User: This site mixes opposite demands. The target offers the edge of exposed strands, where acidic side chains sit close to arginines and small greasy patches lie between them. A binder has to answer charge of both signs, cover the greasy patches, and leave few polar groups without a partner. The target is the water stress and hypersensitive response domain-containing protein from Woeseia, possibly just one domain of it. The binder is a nanobody, numbered straight along its chain.
Target sequence: MSLLFSACASQGPAIESPVVEISSIELLELNLRRQTFRLHFDVANPNPFPLPVKSVQYTVFLESRQFASGETGSRFTVPARGESTFDISVDLDLMSTAASFASLLRSGTSRPIPYQVNGSVAVGIPFTPPLRFTQDGTILVR
Starting binder sequence: DVQLQASGGGSVQAGGSLRLSCVASQNITNSNSLGWYRQVPGSQRERVALIASDKLIYAGSVEGRFTISRDNAKNSIYLQMNNLKPEDSAVYYCRAKLYGKYWGQGTQVTVSS

The predicted pose of the binder on its target:
Amino acid sequence: MSLLFSACASQGPAIESPVVEISSIELLELNLRRQTFRLHFDVANPNPFPLPVKSVQYTVFLESRQFASGETGSRFTVPARGESTFDISVDLDLMSTAASFASLLRSGTSRPIPYQVNGSVAVGIPFTPPLRFTQDGTILVR
Amino acid sequence: DVQLQASGGGSVQAGGSLRLSCVASQNITNSNSLGWYRQVPGSQRERVALIASDKLIYAGSVEGRFTISRDNAKNSIYLQMNNLKPEDSAVYYCRAKLYGKYWGQGTQVTVSS
């Protein structure tokens, strides 16, 4: 009997996923073999209660190519109906296919770069599975 | 450079309605963060309504009364304000996040009891 299951499947989740987007990319270090970038993320919480974030698992694409993936261990709270931020660092090896990202990021100081980010947010709320997110956008390199 | 022009403010009696408009000088289609904020003299600017990607987020004091929307074809952001209360009186500012965060000049809303 699929009608009961269909009705349950049409309801939204009790906790809405946060909106995670990249607000900026910052060049930290440049040398002959390695470049270090910092990605700044904004997190918006649509829920009427705070989200105590335990970790964020992320994958970042620049122009449809995977640029970075990982997980933060830092804890922070996103206020009810509010915003917070977190940062990650990305090291590029200029002796590999990562060299093309260095060129792309340099062009991003003058034109916006399209990005995609997806992943999940682990929250300190009992019996709550990680909250998945997906976001597209554009950024300039600073 | 991105400029935002807010308009539509005015004076209205409690219970009335106003619709604020904000026109951007550049395409807003790819913006994931468009919002309306308000400020009374001597206070910090507070967020009233936000489009965060596909989510609409409202301050608790305006939920159910205010509606934020966007029209990408007109590069415009709107705030429909219904059942206005004297405590809604403020200068209202639009904000857009494109490849930076940009603020409009304010538009005054005055609600008399």

Reply: One caution first: every structure and every binding result discussed here is computed, and none has been measured. In the starting model, the binder's Arg47 and Glu63, both in the framework, pair with the target's Glu83 and Arg81. CDR2 covers Val19, Ala44 and Pro46, while CDR3 reaches Glu21, Asp42 and Leu140.

User: Take the double mutant tyrosine 58 to valine, in CDR2, with lysine 101 to leucine, in CDR3. Tyr58 uses its backbone to hydrogen-bond the target's Arg81, and Lys101 forms a salt bridge with the target's Asp42. Tell me plainly whether this pair is predicted to help or harm binding.

Reply: It harms binding, by prediction, so the starting design remains the current lead. The model gives neither new side chain a reliable position. A likely factor is that leucine has no charge to offer Asp42, but the two edits are not separated.

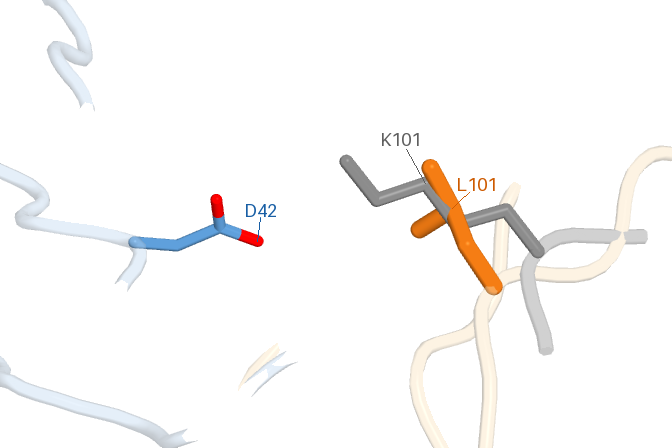
Lysine 101 to leucine near the target's Asp42, with the old side chain in gray, the new one in orange and the target's residues in blue. These views use one predicted model apiece and draw its polar contacts as dashes; some don't hold up in repeat predictions, and the text doesn't count them.

User: Now lysine 55 to serine alone, in CDR2. Lys55 forms a salt bridge with the target's Glu16 and lies against Val19 and Pro46. After this edit, is the binder expected to hold the target more or less avidly?

Reply: Less avidly, according to the prediction, and the current lead is unchanged. Ser55 has no dependable modelled placement. Serine is short and uncharged, so it probably cannot replace either the charge pairing or the coverage that lysine's long chain supplies.

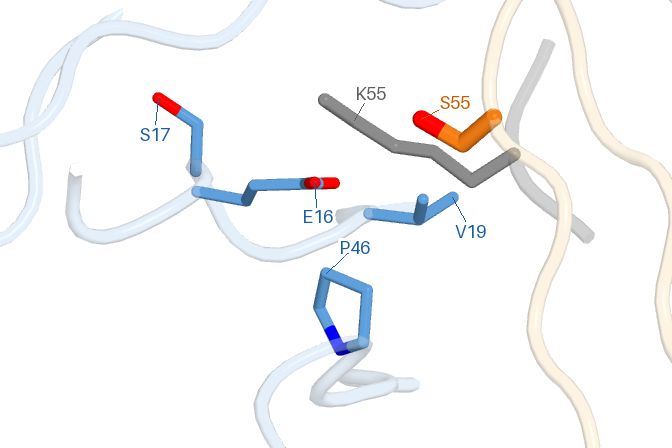
Lysine 55 to serine, with the target's Glu16, Ser17, Val19 and Pro46.

User: Consider asparagine 32 to valine in CDR1 together with serine 53 to tyrosine in CDR2. Asn32 has no steady contact with the target. Ser53 rests on Val19 and hydrogen-bonds Gln135. True or false: this mutant is predicted to outperform the current lead.

Reply: False; it is predicted to do far worse, and the lead stays. Neither replacement can be placed with confidence. Tyrosine is much larger than serine and may not fit where the small residue sat, though the valine edit could share the blame.

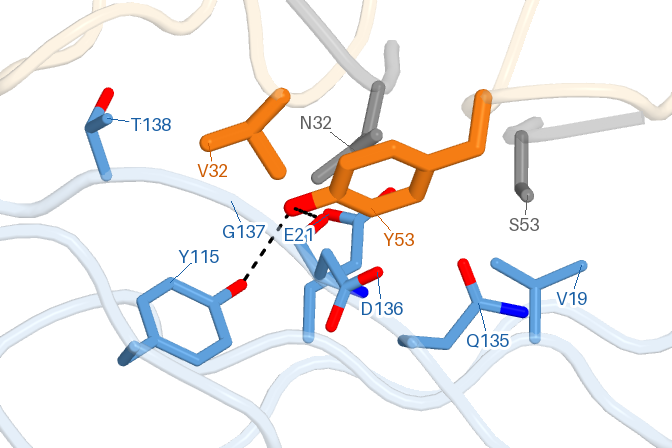
Serine 53 to tyrosine and asparagine 32 to valine, near target residues including Val19, Glu21, Gln135 and Thr138.

User: What about asparagine 32 to tyrosine with isoleucine 57 to tyrosine? Asn32 still lacks a steady partner, while Ile57, in CDR2, packs against the target's Ala44, Pro46 and Arg81. Is this mutant expected to keep, gain or lose binding?

Reply: It is expected to lose binding, and the current lead carries on. The model commits to no position for either tyrosine. Ile57 is the residue with contacts to lose, and a bulkier, partly polar ring may suit that small greasy patch less well. That remains a guess, because the edits came together.

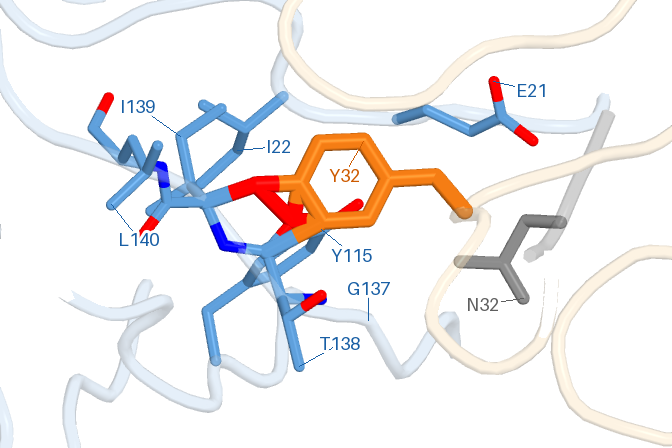
Asparagine 32 to tyrosine, near target residues including Glu21, Ile22, Thr138 and Leu140.

User: Next, asparagine 30 to aspartate in CDR1 with leucine 98 to phenylalanine in CDR3. Asn30 makes no lasting contact, and Leu98 only grazes the target's Thr138. Does this pair affect how the binder is predicted to bind?

Reply: It seems to: predicted binding weakens, so the lead is kept. The new side chains have no trustworthy placement, and the old ones did little at the interface. The contacts therefore do not explain the drop.

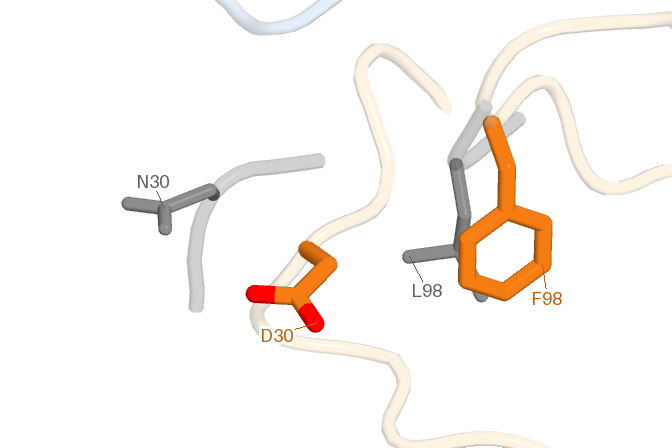
Leucine 98 to phenylalanine and asparagine 30 to aspartate, with no target residue close enough to be drawn.

User: Stay in CDR3 and pair lysine 97 to histidine with glycine 100 to glutamate. Lys97 packs on Glu21 and forms salt bridges with Glu21 and Asp42. Gly100 has no steady contact. Tell me plainly whether this is predicted to help or harm.

Reply: It helps, by prediction, and this mutant becomes the current lead. His97 now packs on the target's Ser23, while Glu100 lies against Leu140 and forms a salt bridge with Arg142. The new pairing of opposite charges may make up for those lost with Lys97, but the model does not say which edit matters more.

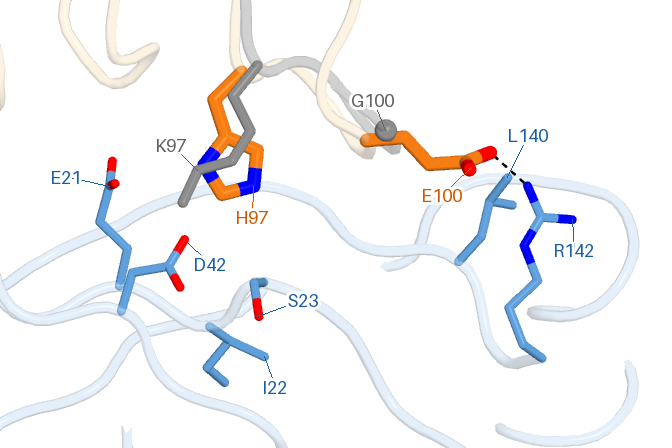
Lysine 97 to histidine and glycine 100 to glutamate, with the target's Glu21, Ile22, Ser23, Asp42, Leu140 and Arg142.

User: On that lead, try leucine 50 to isoleucine with lysine 55 to serine, both in CDR2. Leu50 just brushes the target's Ala44. Lys55 pairs with Glu16 and packs on Ser17, Val19 and Pro46. Would the mutant be expected to bind more or less avidly?

Reply: Much less avidly, it is predicted, so the edits are dropped. Neither new residue settles into a clear position. The loss of lysine 55 again looks costly, as it did alone in the earlier background, but isoleucine 50 may contribute.

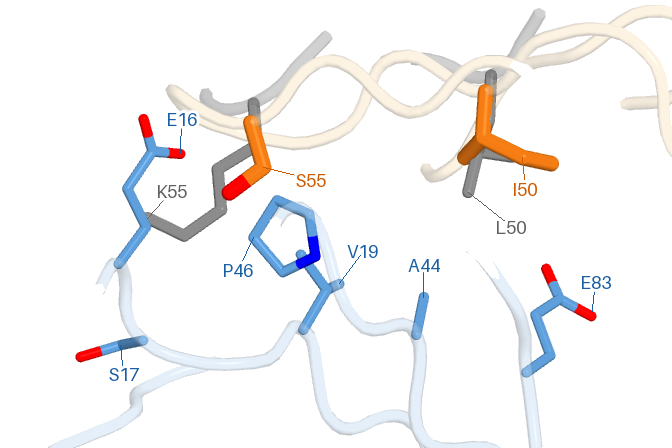
Lysine 55 to serine and leucine 50 to isoleucine, near target residues including Glu16, Val19, Ala44 and Pro46.

User: Now serine 33 to leucine in CDR1 with serine 53 to threonine in CDR2. Ser33 hydrogen-bonds the target's Glu21, and in this lead Ser53 makes only light contact with Thr134 and Gln135. True or false: this mutant is expected to outperform the lead.

Reply: False; it is expected to fall far short, and the lead holds. The model is unsure where both side chains go. Leucine cannot hydrogen-bond Glu21 through its side chain, which is one plausible cause, with threonine 53 an unresolved second.

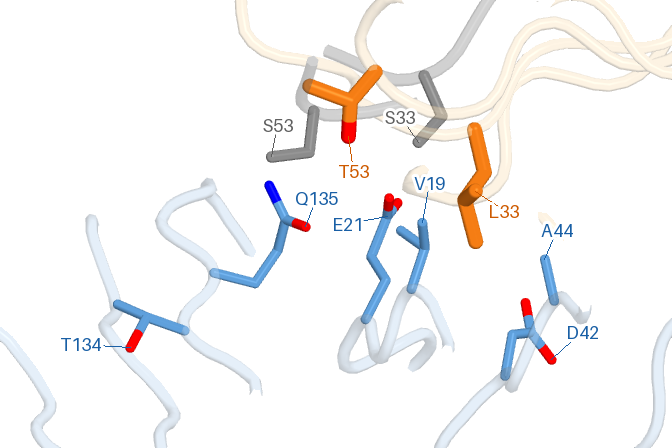
Serine 33 to leucine and serine 53 to threonine, near target residues including Val19, Glu21, Thr134 and Gln135.

User: Try a conservative single edit, lysine 101 to arginine in CDR3. Lys101 forms a salt bridge with the target's Asp42. Is the mutant predicted to keep, gain or lose binding?

Reply: It is predicted to lose binding, and lysine stays in the current lead. Arg101 keeps the salt bridge with Asp42, and Leu98 gains a backbone hydrogen bond to Thr138. Elsewhere, Ser31 loses its backbone hydrogen bond to Gln135 and Ile57 no longer packs on Arg81. Those losses may outweigh the gain; the charge pairing itself cannot account for the result.

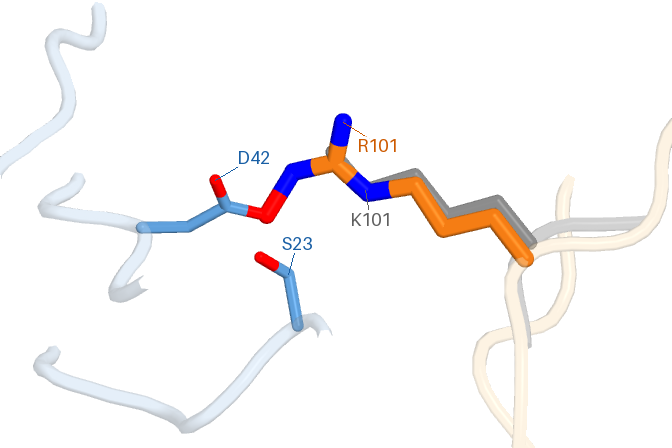
Lysine 101 to arginine, with the target's Ser23 and Asp42.

User: Return to CDR1 with serine 33 to aspartate alone. Ser33 hydrogen-bonds the target's Glu21. Does this edit affect the predicted binding?

Reply: It seems to, and strongly: predicted binding is far weaker, so Ser33 is retained. Asp33 has no well-defined modelled position. Aspartate and Glu21 normally both carry negative charge, so repulsion is a reasonable explanation.

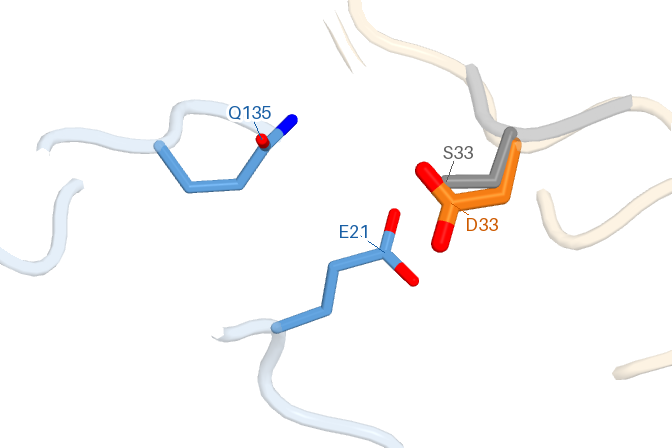
Serine 33 to aspartate, laid onto the earlier design's pose, with the target's Glu21 and Gln135.

User: Consider tyrosine 99 to methionine with lysine 101 to asparagine, both in CDR3. Tyr99 packs on the target's Pro112, Thr138, Ile139 and Leu140, and Lys101 pairs with Asp42. Is this predicted to help or harm, plainly?

Reply: It harms binding badly, by prediction, and the lead is untouched. The modelled positions of both new residues are uncertain. Asparagine is uncharged and cannot form lysine's salt bridge, and methionine lacks tyrosine's aromatic ring. Either change could contribute.

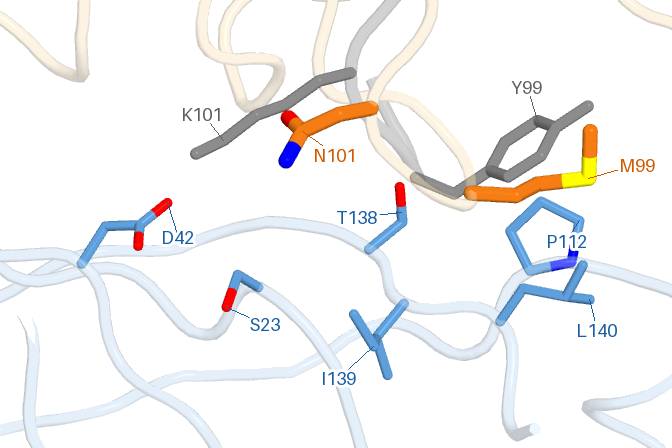
Tyrosine 99 to methionine and lysine 101 to asparagine, near target residues including Asp42, Pro112, Ile139 and Leu140.

User: Serine 53 to leucine, in CDR2, comes by itself. Ser53 makes only slight contact with the target's Thr134 and Gln135. After the edit, should binding be more or less avid?

Reply: Less avid, the prediction says, so serine remains. Leu53 does gain a contact, packing on Gln135. A greasy side chain against a polar one is probably a poor match, so extra contact need not mean better predicted binding.

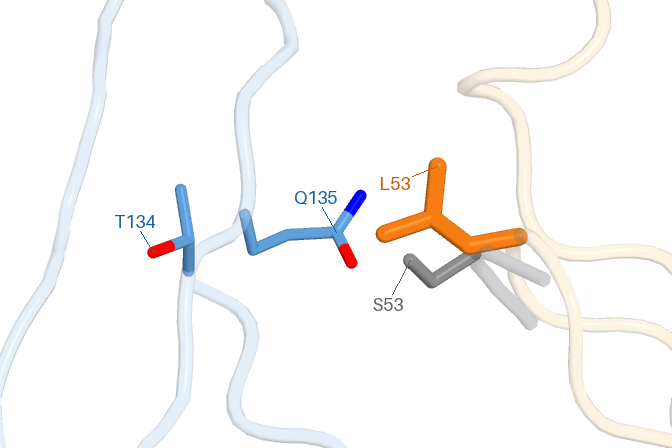
Serine 53 to leucine, with the target's Thr134 and Gln135.

User: Next, lysine 55 to histidine with leucine 98 to glutamine. Lys55 pairs with the target's Glu16 and packs on Ser17, Val19 and Pro46, while Leu98 has only a marginal contact with Thr138. True or false: this mutant is predicted to beat the current lead.

Reply: False; it is predicted to be far worse, and neither edit is carried forward. No firm placement emerges for His55 or Gln98. Histidine is shorter than lysine and often uncharged, so it may serve Glu16 poorly, but glutamine 98 is not ruled out as a cause.

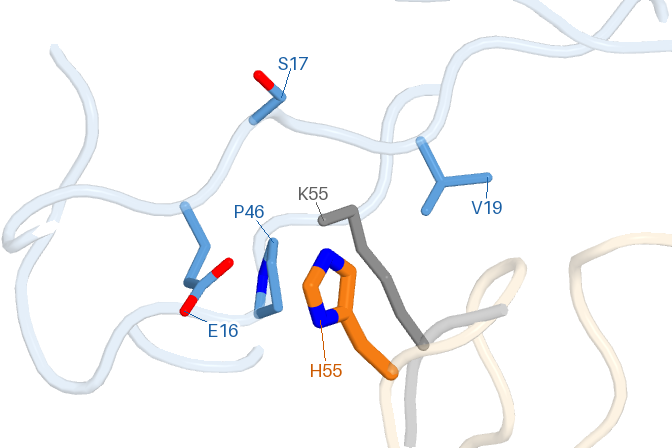
Lysine 55 to histidine, with the target's Glu16, Ser17, Val19 and Pro46.

User: Combine leucine 50 to lysine in CDR2 with tyrosine 99 to aspartate in CDR3. Leu50 touches the target's Ala44 lightly, and Tyr99 packs on Pro112, Thr138, Ile139 and Leu140. Is binding expected to be kept, gained or lost?

Reply: Lost, according to the model, so the lead stands. Lys50 forms a salt bridge with Glu21 and packs on Ala44, but Asp99 retains only a faint contact with Leu140. The binder's Lys55, Glu100 and Lys101 also lose their salt bridges with Glu16, Arg142 and Asp42. One new charge pair probably does not repay three lost ones.

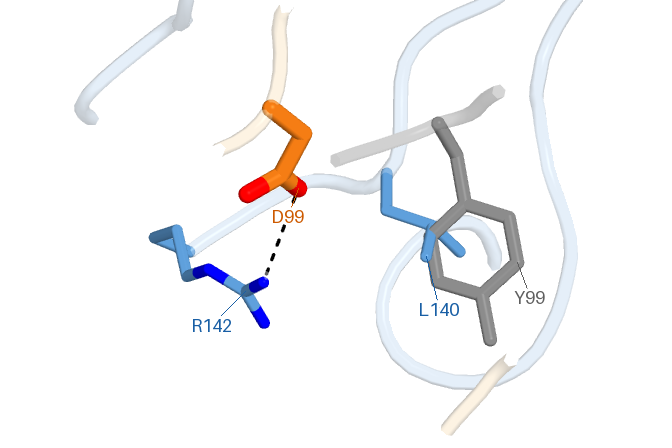
Tyrosine 99 to aspartate, with the old binder laid onto the new pose and the target's Leu140 and Arg142 drawn.

User: Now alanine 52 to asparagine alone, in CDR2. Ala52 packs on the target's Val19. Does this edit affect predicted binding?

Reply: It seems to: predicted binding improves, and this mutant becomes the current lead. Asn52 still packs on Val19 and adds a hydrogen bond to Gln135. His97 also gains packing on Glu21 and a hydrogen bond to the backbone of Ile22. A polar side chain that can satisfy Gln135 without giving up Val19 is a sensible explanation.

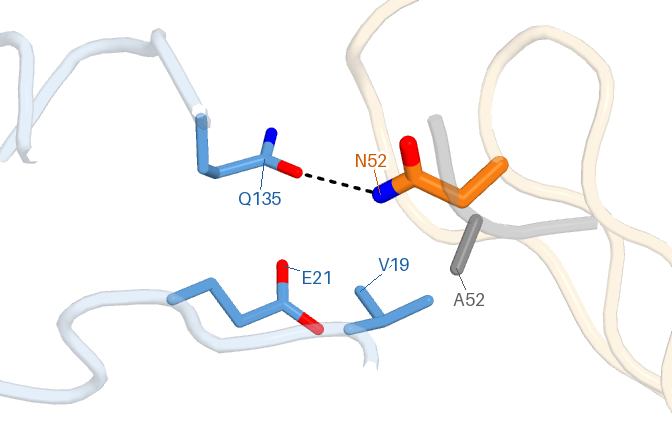
Alanine 52 to asparagine, with the target's Val19, Glu21 and Gln135.

User: On this lead, make tyrosine 99 to glycine the only edit. Tyr99 packs on the target's Pro112, Thr138, Ile139 and Leu140. Plainly, is it predicted to help or harm?

Reply: It harms binding, by prediction, so Tyr99 is kept. Gly99 forms a backbone-to-backbone hydrogen bond with Leu140, but without a side chain it loses the packing. Ser31's backbone bond to Gln135, Lys55's salt bridge with Glu16 and Ile57's packing on Arg81 also disappear. The lost coverage probably outweighs the new bond.

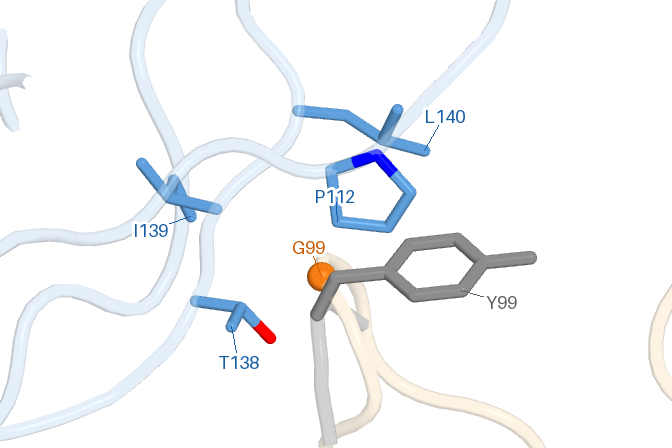
Tyrosine 99 to glycine, with the target's Pro112, Thr138, Ile139 and Leu140.

User: Then pair tyrosine 99 to glycine with lysine 101 to tyrosine. Tyr99 has the packing just described, and Lys101 forms its salt bridge with the target's Asp42. Would this mutant be expected to bind more or less avidly?

Reply: More avidly, the prediction says, and it replaces the current lead. Gly99 again bonds backbone to backbone with Leu140. Tyr101 packs on Ser23 and Asp42 and hydrogen-bonds Asp42. Contacts from Ser31 to Gln135, Lys55 to Glu16 and His97 to Glu21 are lost. Since glycine 99 alone was predicted to be worse, tyrosine 101 makes the difference in its company, perhaps by adding an aromatic surface while still satisfying Asp42.

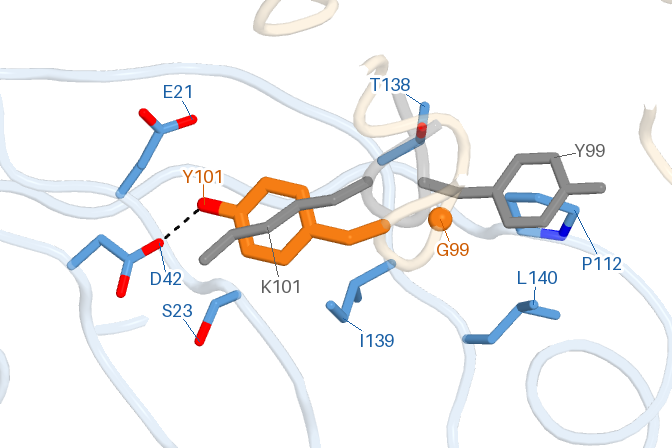
Tyrosine 99 to glycine and lysine 101 to tyrosine, near target residues including Ser23, Asp42, Ile139 and Leu140.

User: Which design is the overall best, and what does this target want from a binder?

Reply: That last mutant is the overall best, predicted to bind far better than the starting design. It carries asparagine 52, histidine 97, glycine 99, glutamate 100 and tyrosine 101.
Best binder sequence: DVQLQASGGGSVQAGGSLRLSCVASQNITNSNSLGWYRQVPGSQRERVALINSDKLIYAGSVEGRFTISRDNAKNSIYLQMNNLKPEDSAVYYCRAHLGEYYWGQGTQVTVSS

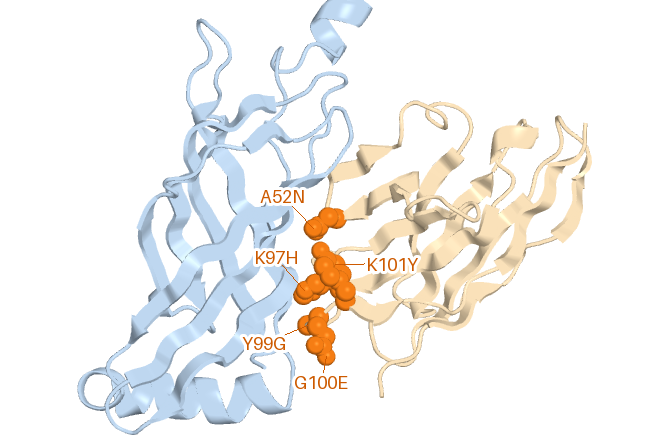
The whole final complex, with the target in pale blue, the binder in pale orange and the side chains that differ from the start as orange spheres.

The predictions favor a binder that meets each local charge and polar group with a suitable partner. In the framework, Arg47 and Glu63 answer the target's Glu83 and Arg81; neither was ever varied. In CDR1, position 33 favors a small polar serine facing Glu21. Aspartate there is best avoided, and leucine also fared badly, though in a pair.

In CDR2, asparagine suits position 52, touching Gln135 and Glu21 in the best model. Position 53 favors small serine over leucine; tyrosine and threonine failed only in pairs. Position 55 favors lysine over serine, while histidine was tried only in a pair. Its salt bridge with Glu16 is not essential, since the best model lacks it yet keeps the packing on Val19. Ile57 covers Ala44 and Pro46, and its one replacement, also in a pair, did poorly.

In CDR3, histidine 97 and glutamate 100 work as a pair, with glutamate answering Arg142; their separate worth is unknown. Positions 99 and 101 should be chosen together. Glycine 99 is favored only beside tyrosine 101, and tyrosine 101 was never tested beside Tyr99. Arginine 101 shows that keeping a salt bridge is not enough if contacts slip elsewhere. The broader caution is to avoid like charges face to face, greasy side chains against polar groups, and any new contact bought by losing several others.